User: The target is a carrier domain-containing protein from unclassified Acidobacteriota, possibly just one domain of it.

Target sequence: MKHITADEAKRFVVAQLAHPIAAKGLIPENLPDNFDLLTEGIIDSLGFVDLVMALERYFDIKVDFGGLDPESLTVLGPISQYIAEKSRVASSRST

Starting nanobody, numbered sequentially like the target: DVQLVESGGGLVQPGGSLRLSCAASESIFRGNVMAWYRQGPGEQRELVAVIDVDGGTRYADSVKGRFTISRDNAKNMVYLLMSNLRPEDTAVYYCNRFLGGPWGQGTQVTVSS

Structure prediction before any mutation:
Amino acid sequence: MKHITADEAKRFVVAQLAHPIAAKGLIPENLPDNFDLLTEGIIDSLGFVDLVMALERYFDIKVDFGGLDPESLTVLGPISQYIAEKSRVASSRST
Amino acid sequence: DVQLVESGGGLVQPGGSLRLSCAASESIFRGNVMAWYRQGPGEQRELVAVIDVDGGTRYADSVKGRFTISRDNAKNMVYLLMSNLRPEDTAVYYCNRFLGGPWGQGTQVTVSS
Repeated sequence: MKHITADEAKRFVVAQLAHPIAAKGLIPENLPDNFDLLTEGIIDSLGFVDLVMALERYFDIKVDFGGLDPESLTVLGPISQYIAEKSRVASSRST
Repeated sequence: DVQLVESGGGLVQPGGSLRLSCAASESIFRGNVMAWYRQGPGEQRELVAVIDVDGGTRYADSVKGRFTISRDNAKNMVYLLMSNLRPEDTAVYYCNRFLGGPWGQGTQVTVSS
């Protein structure tokens, strides 16, 4: 799989959460990058744990809880950028 | 009243077991999802296990089936029962509320023959 962009990562995150987003009457494609998934009530803390684990499995990355402000990772833009950066650092060799 | 004290670490052989304990202040513990993390030599601090106030749990794939997180809400304690330990489980283990800081000193677990 190729390196992904922050926008591709954002689409994956939103797709994982499509049901709770729709339940709030929101349109997934319209969510701004400063949208906080926890404080806006899209997910609870266990829901965010599930999201992190899904991201780790799908993108083959490890989230570093010691090196980041974990509270910023609940925000749609920052988490999407983090995933994109980690996908580049994890660096699958592509020919 | 901001205090996390991890304990119960030690040196153990592969296949062995340890039980870690975490004493947390009421402000960190009450009403919060609690987690164990670990950081191996030269590694990033990774999530190991999570437990919510009602006892719902989640585990990293690397420890699922071997580790059990539990909590005692009356005592503000979190525990991690580690079984069938492997050398790759060697790390400093940290307890905290999920998505919280600051951190305690952690407790060292070393799995070596």

Advisor: All structures and effects here come from structure prediction, with no binding measurements behind them.

User: What happens when the nanobody takes Arg58→Tyr in CDR2 and Leu99→Arg in CDR3?

Advisor: This mutant is predicted to bind far worse. In the starting design, Arg58 lies against target Leu46, Val49 and Asp50, forming a salt bridge with the aspartate, while Leu99 rests on target Phe48 and Pro70. The swaps remove that charge pair and put a charge on a hydrophobic patch. Either could be responsible, and the mutant has no reliable pose to inspect.

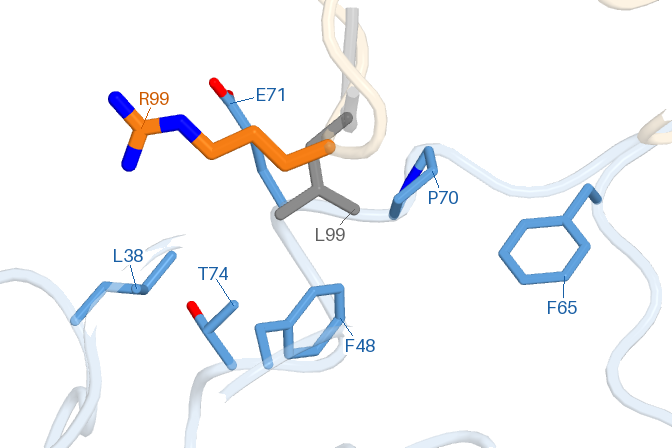
Leu99→Arg near target Phe48, Phe65 and Pro70, with the old side chain in gray, the new one in orange and target residues in blue. Dashes in these pictures mark polar contacts in a single prediction; the text counts only contacts that most of the models share.

User: What about Gly56→Tyr with Arg58→Tyr, both in CDR2?

Advisor: Predicted binding is much weaker. Gly56 only grazes target Leu46, and a tyrosine there may not have room, while Arg58's salt bridge is again removed. The model cannot place this mutant with confidence, so the two effects remain entangled.

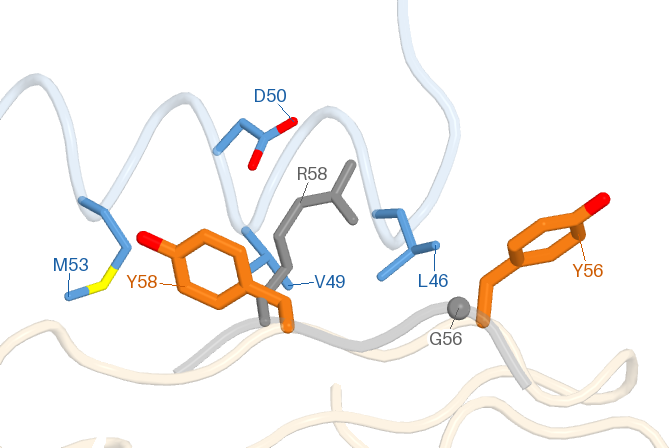
Gly56→Tyr and Arg58→Tyr beside target Leu46, Val49, Asp50 and Met53.

User: And Arg58→Asp alone?

Advisor: The swap is predicted to be strongly deleterious. No dependable pose emerges, but the chemistry suggests a reason: a short, negative side chain replaces the positive partner of target Asp50, which could turn attraction into repulsion.

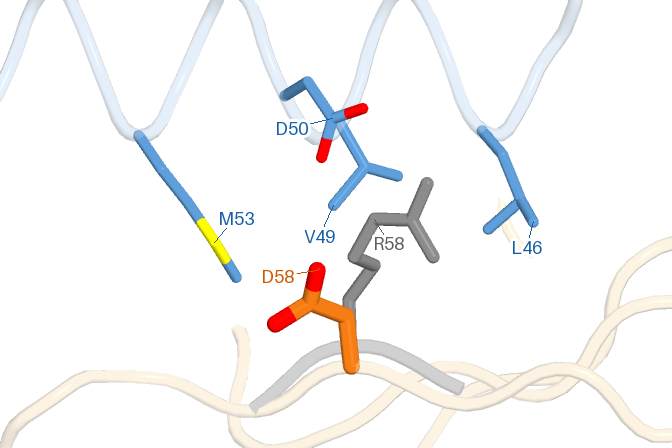
Arg58→Asp laid onto the earlier design's pose, with target Leu46, Val49, Asp50 and Met53.

User: How does Gly56→Asp fare together with Phe98→Leu in CDR3?

Advisor: Predicted affinity decreases sharply. Phe98 normally sits against target Phe48 and Val49, and leucine is a smaller hydrophobic substitute. Asp56 would bring a charge close to the nonpolar target Leu46. With the binding mode uncertain, this mutant cannot show which swap matters.

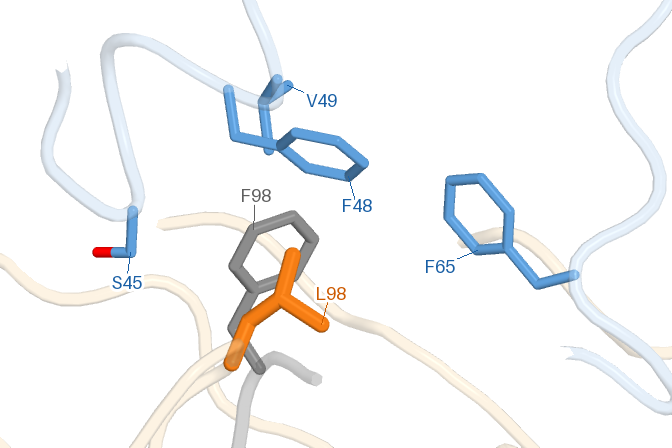
Phe98→Leu with target Ser45, Phe48, Val49 and Phe65.

User: Suppose Val50→Trp in CDR2 is paired with Phe98→His?

Advisor: The pair is predicted to bind much worse, and it yields no convincing complex. The nanobody's Val50 fits against target Leu46 and Val49, where tryptophan may be too bulky. Histidine also puts a more polar ring beside target Phe48 and Val49. Neither explanation is tested separately.

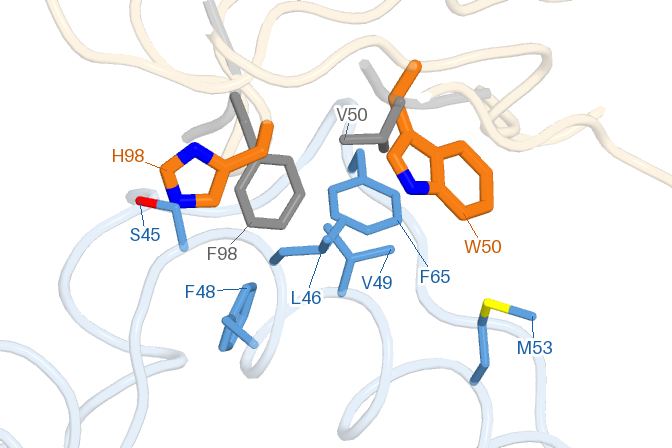
Val50→Trp and Phe98→His among target Ser45, Leu46, Phe48, Val49, Met53 and Phe65.

User: What of Asp52→Lys in CDR2 with Phe98→Asp?

Advisor: Together they are predicted to be highly deleterious. Asp52 touches target Leu46, and lysine both lengthens that side chain and reverses its charge. Asp98 would face hydrophobic target Phe48 and Val49, where shedding water is costly for a carboxylate. These are only possibilities, since the pose is unresolved.

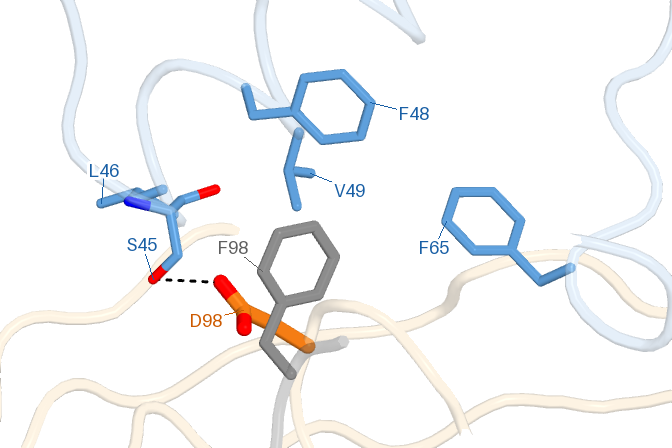
Phe98→Asp with target Ser45, Leu46, Phe48, Val49 and Phe65.

User: What does Arg58→Gly do?

Advisor: Predicted binding is far weaker, with no trustworthy pose. Glycine can supply neither the salt bridge to target Asp50 nor the contact with target Leu46 and Val49. It adds no opposing charge, so simply losing the arginine appears to be enough.

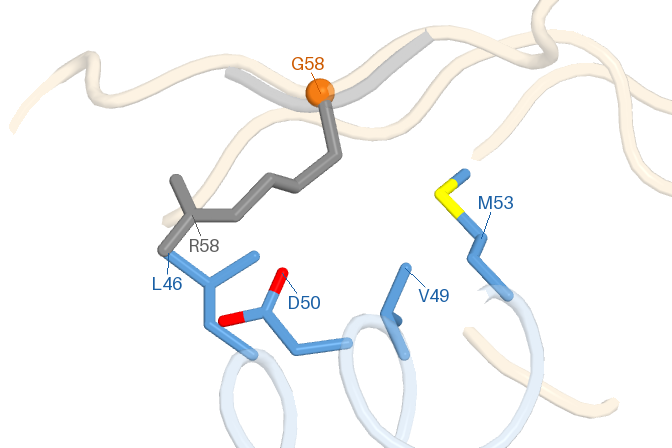
Arg58→Gly superimposed on the earlier design's pose, with target Leu46, Val49, Asp50 and Met53.

User: And Arg58→Ser combined with Leu99→Ile?

Advisor: There is a large decrease in predicted affinity, and the docking is again uncertain. Serine is short and uncharged, so the loss of Arg58's bridge to target Asp50 could account for it. Isoleucine keeps a hydrophobic group for target Phe48 and Pro70, but its own effect is unknown.

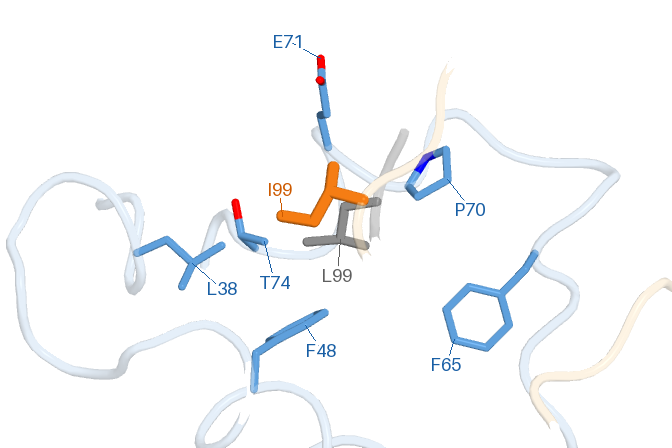
Leu99→Ile overlaid on the earlier design's pose, near target Phe48, Phe65 and Pro70.

User: How about Phe98→Ser by itself?

Advisor: It is predicted to be about neutral. Where phenylalanine leans on target Phe48 and Val49, serine only brushes them and target Ser45. The nanobody's Arg58 also loses its close packing against target Asp50, and Leu99 loses target Pro70. The contacts do not explain why this costs so little, but the aromatic ring seems dispensable. The starting design remains the parent sequence.

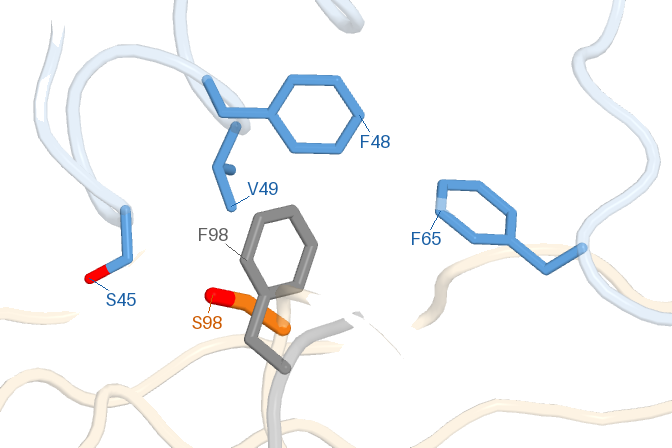
Phe98→Ser with target Ser45, Phe48, Val49 and Phe65.

User: What is the effect of Val33→Thr in CDR1?

Advisor: This mutant is predicted to bind better, and it becomes the parent sequence. Both residues sit against target Ser45, so the contact is unchanged. Threonine has nearly the shape of valine but replaces a methyl group with a hydroxyl, which plausibly suits a polar serine neighbor.

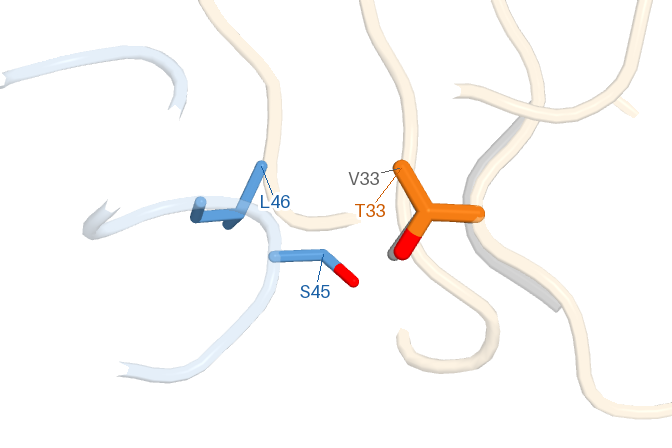
Val33→Thr beside target Ser45 and Leu46.

User: With Thr33 in place, what does Arg97→Tyr in CDR3 do?

Advisor: Predicted affinity stays about the same. Neither the arginine nor the tyrosine holds a consistent contact with the target in this comparison, which may be why so different a side chain matters little. Arg97 stays.

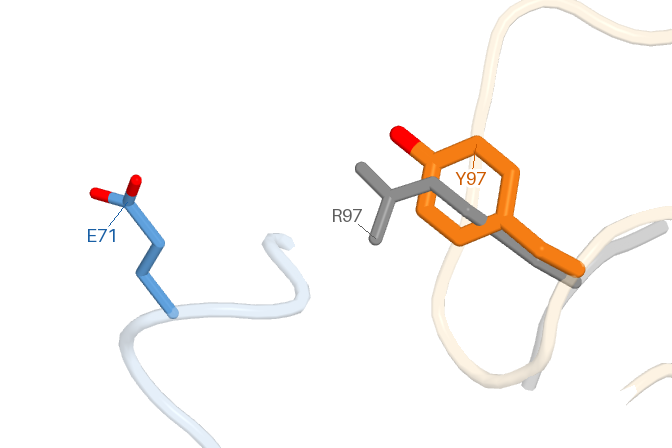
Arg97→Tyr with target Glu71.

User: And Gly101→Arg, also in CDR3?

Advisor: Predicted binding is stronger. Glycine has no lasting contact with the target, whereas arginine hydrogen-bonds to the backbone of target Leu68 and lies against target Pro70. The nanobody's Leu99 also gains contact with target Phe65. A long side chain tipped with hydrogen-bond donors seems to extend the interface here. The parent sequence now carries Thr33 and Arg101.

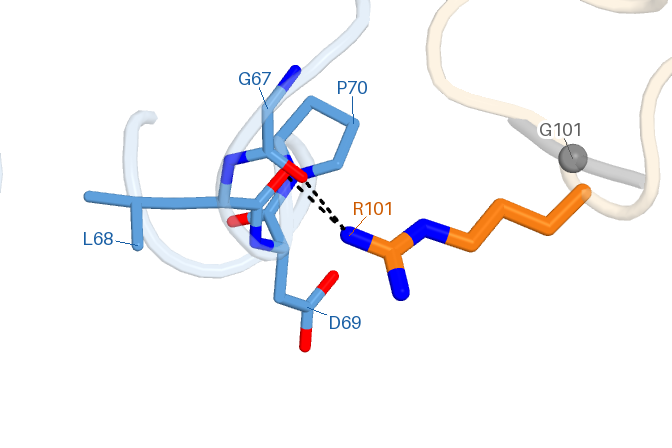
Gly101→Arg beside target Gly67, Leu68, Asp69 and Pro70.

User: How does Arg58→Leu fare on that parent?

Advisor: It is predicted to bind worse. Leucine still meets target Leu46, Val49 and Asp50 but cannot form the salt bridge. Elsewhere, the nanobody's Leu99 loses target Phe48, and its Lys64 moves away from the like-charged target Arg57. Relieving that repulsion is not enough, and hydrophobic contact seems to replace only part of what arginine offers.

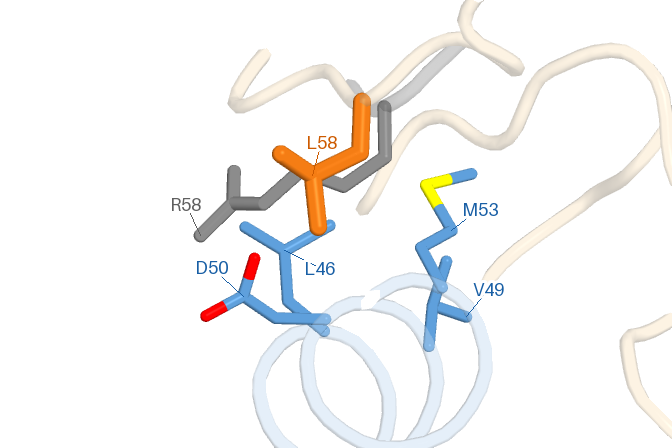
Arg58→Leu with target Leu46, Val49, Asp50 and Met53.

User: What about Ile28→Val in CDR1?

Advisor: The swap is predicted to be essentially neutral and is not kept. It trims one carbon from a side chain that does not engage the target before or after.

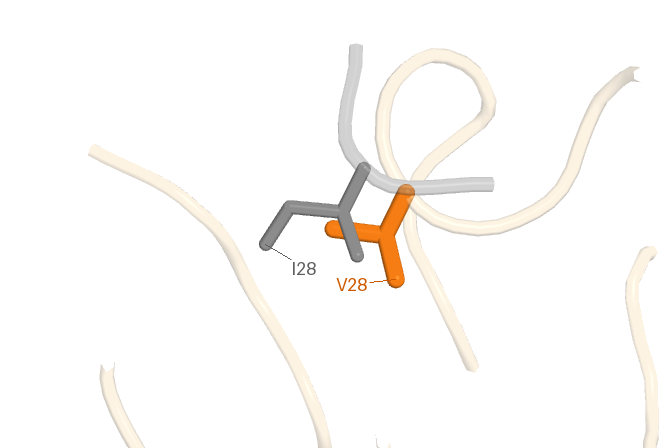
Ile28→Val, with no target residue close enough to be drawn.

User: And Asp54→Gly in CDR2?

Advisor: Predicted binding is roughly unchanged. Neither residue makes a stable contact with the target, so removing the negative side chain has no evident effect on the interface. The parent sequence keeps Asp54.

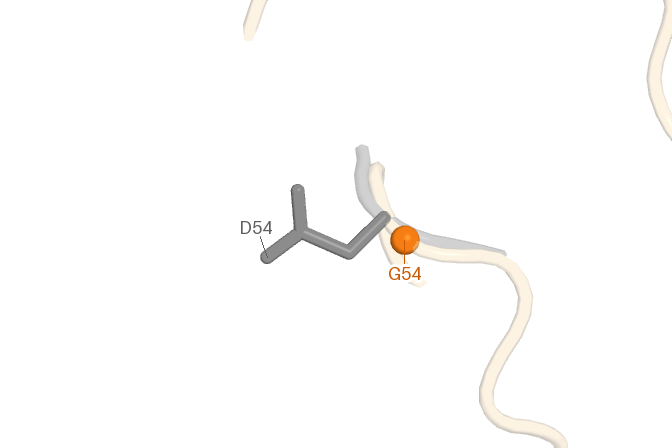
Asp54→Gly, with no target residue near enough to show.

User: What does Arg58→Tyr do without a second swap?

Advisor: Predicted affinity decreases greatly. The ring contacts target Val49 and Met53, giving up arginine's contacts with target Leu46 and Asp50, including the salt bridge. The nanobody's Val50 picks up target Leu46, apparently without making up the loss. This swap could therefore explain the earlier double mutants containing it, although their parent was different.

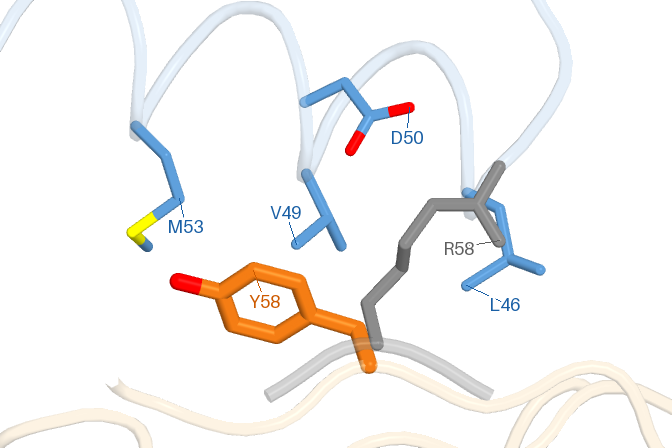
Arg58→Tyr with target Leu46, Val49, Asp50 and Met53.

User: What if Asp54→Gly and Phe98→Leu come together?

Advisor: The combination is predicted to be beneficial, and both swaps enter the parent sequence. Gly54 stays clear of the target, while Leu98 contacts target Ser45 and Val49 in place of phenylalanine's Phe48 and Val49. Since Asp54→Gly alone is neutral on the same parent, leucine is the likelier source of the gain, perhaps through a better fit against this helix, though the two could cooperate. That also casts suspicion on Gly56→Asp in the earlier mutant containing Leu98.

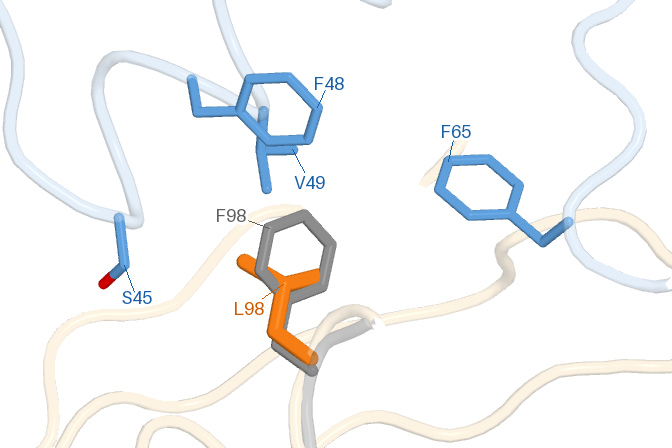
Phe98→Leu beside target Ser45, Phe48, Val49 and Phe65.

User: How does Arg58→His compare with this parent?

Advisor: It is predicted to bind far worse. Histidine keeps contact with target Leu46, Val49 and Asp50 and adds target Met53, but the salt bridge is gone. It is shorter than arginine and mostly uncharged at neutral pH. As with the other replacements here, touching the helix does not seem to substitute for pairing with the aspartate.

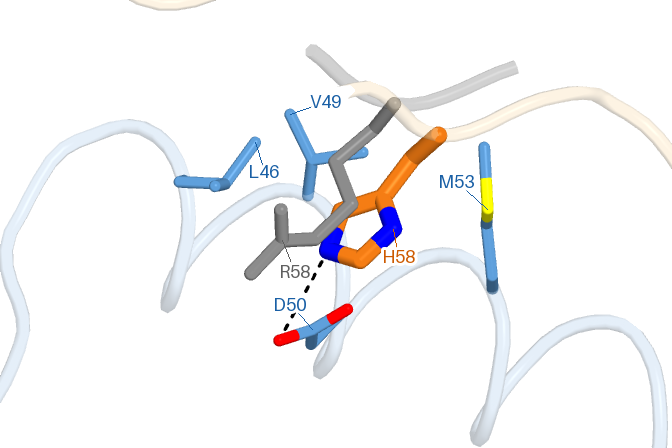
Arg58→His with target Leu46, Val49, Asp50 and Met53.

User: And Leu98→Val?

Advisor: Predicted binding is weaker, so Leu98 stays. Valine touches the same target residues, Ser45 and Val49, but other contacts shift. The nanobody's Thr33 loses target Ser45, Arg97 loses a salt bridge that it makes to target Glu71 in this parent, and Arg58 trades packing against target Asp50 for target Met53. Valine's branching next to the backbone may change how CDR3 sits. Size alone is an unlikely explanation, given that serine is tolerated in place of phenylalanine.

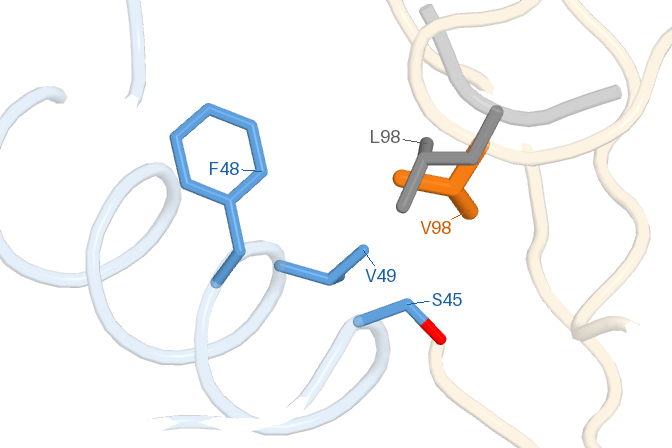
Leu98→Val with target Ser45, Phe48 and Val49.

User: Which design comes out best overall?

Advisor: The one carrying Val33→Thr, Asp54→Gly, Phe98→Leu and Gly101→Arg. It is predicted to bind far better than the starting nanobody, and its interface is modelled with confidence.

Its sequence: DVQLVESGGGLVQPGGSLRLSCAASESIFRGNTMAWYRQGPGEQRELVAVIDVGGGTRYADSVKGRFTISRDNAKNMVYLLMSNLRPEDTAVYYCNRLLGRPWGQGTQVTVSS

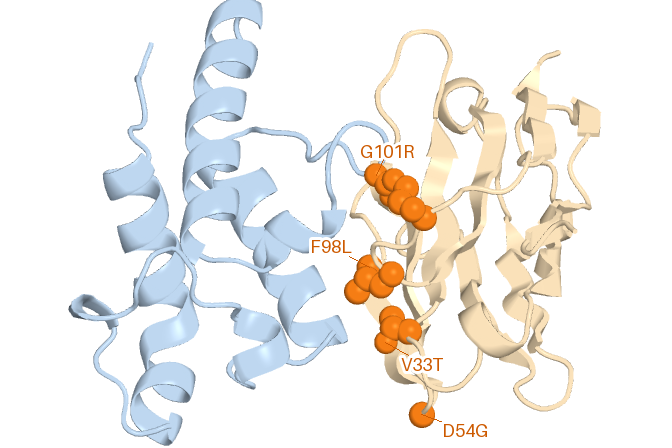
The whole final complex, with the target in pale blue, the nanobody in pale orange and the side chains that differ from the start as orange spheres.

User: What does this target want from a binder?

Advisor: Above all, the predictions favor arginine at nanobody position 58, lying along target Leu46 and Val49 and pairing its charge with target Asp50. Every replacement tried weakens predicted binding, leucine less severely than the rest.

Around it, they favor moderately sized hydrophobic side chains: Val50 against target Val49, Leu98 against target Ser45 and Val49, and Leu99 against target Phe48, Phe65 and Pro70. Polar groups suit the neighboring positions. In the final model, Thr33 hydrogen-bonds to target Ser45, and Arg101 rests on target Pro70, with its hydrogen bond now going to the backbone of target Phe65. Arg97 pairs with target Glu71, though its value is uncertain.

The framework also carries part of the interface, although no mutant tests it. Nanobody Tyr37 and Leu47 cover target Phe65, Arg45 hydrogen-bonds to the target's Asp64–Phe65 stretch, and Gln44 hydrogen-bonds to target Lys86. Nanobody Glu46 and Asp61 form salt bridges with target Lys62 and Arg57, respectively.

The predictions argue against replacing Arg58 or putting valine at 98. They also suggest caution with tryptophan at 50, lysine at 52, tyrosine or aspartate at 56, histidine or aspartate at 98, and arginine or isoleucine at 99, though these appear only in double mutants. Nanobody positions 28 and 54 make no steady contact and seem to offer little on their own.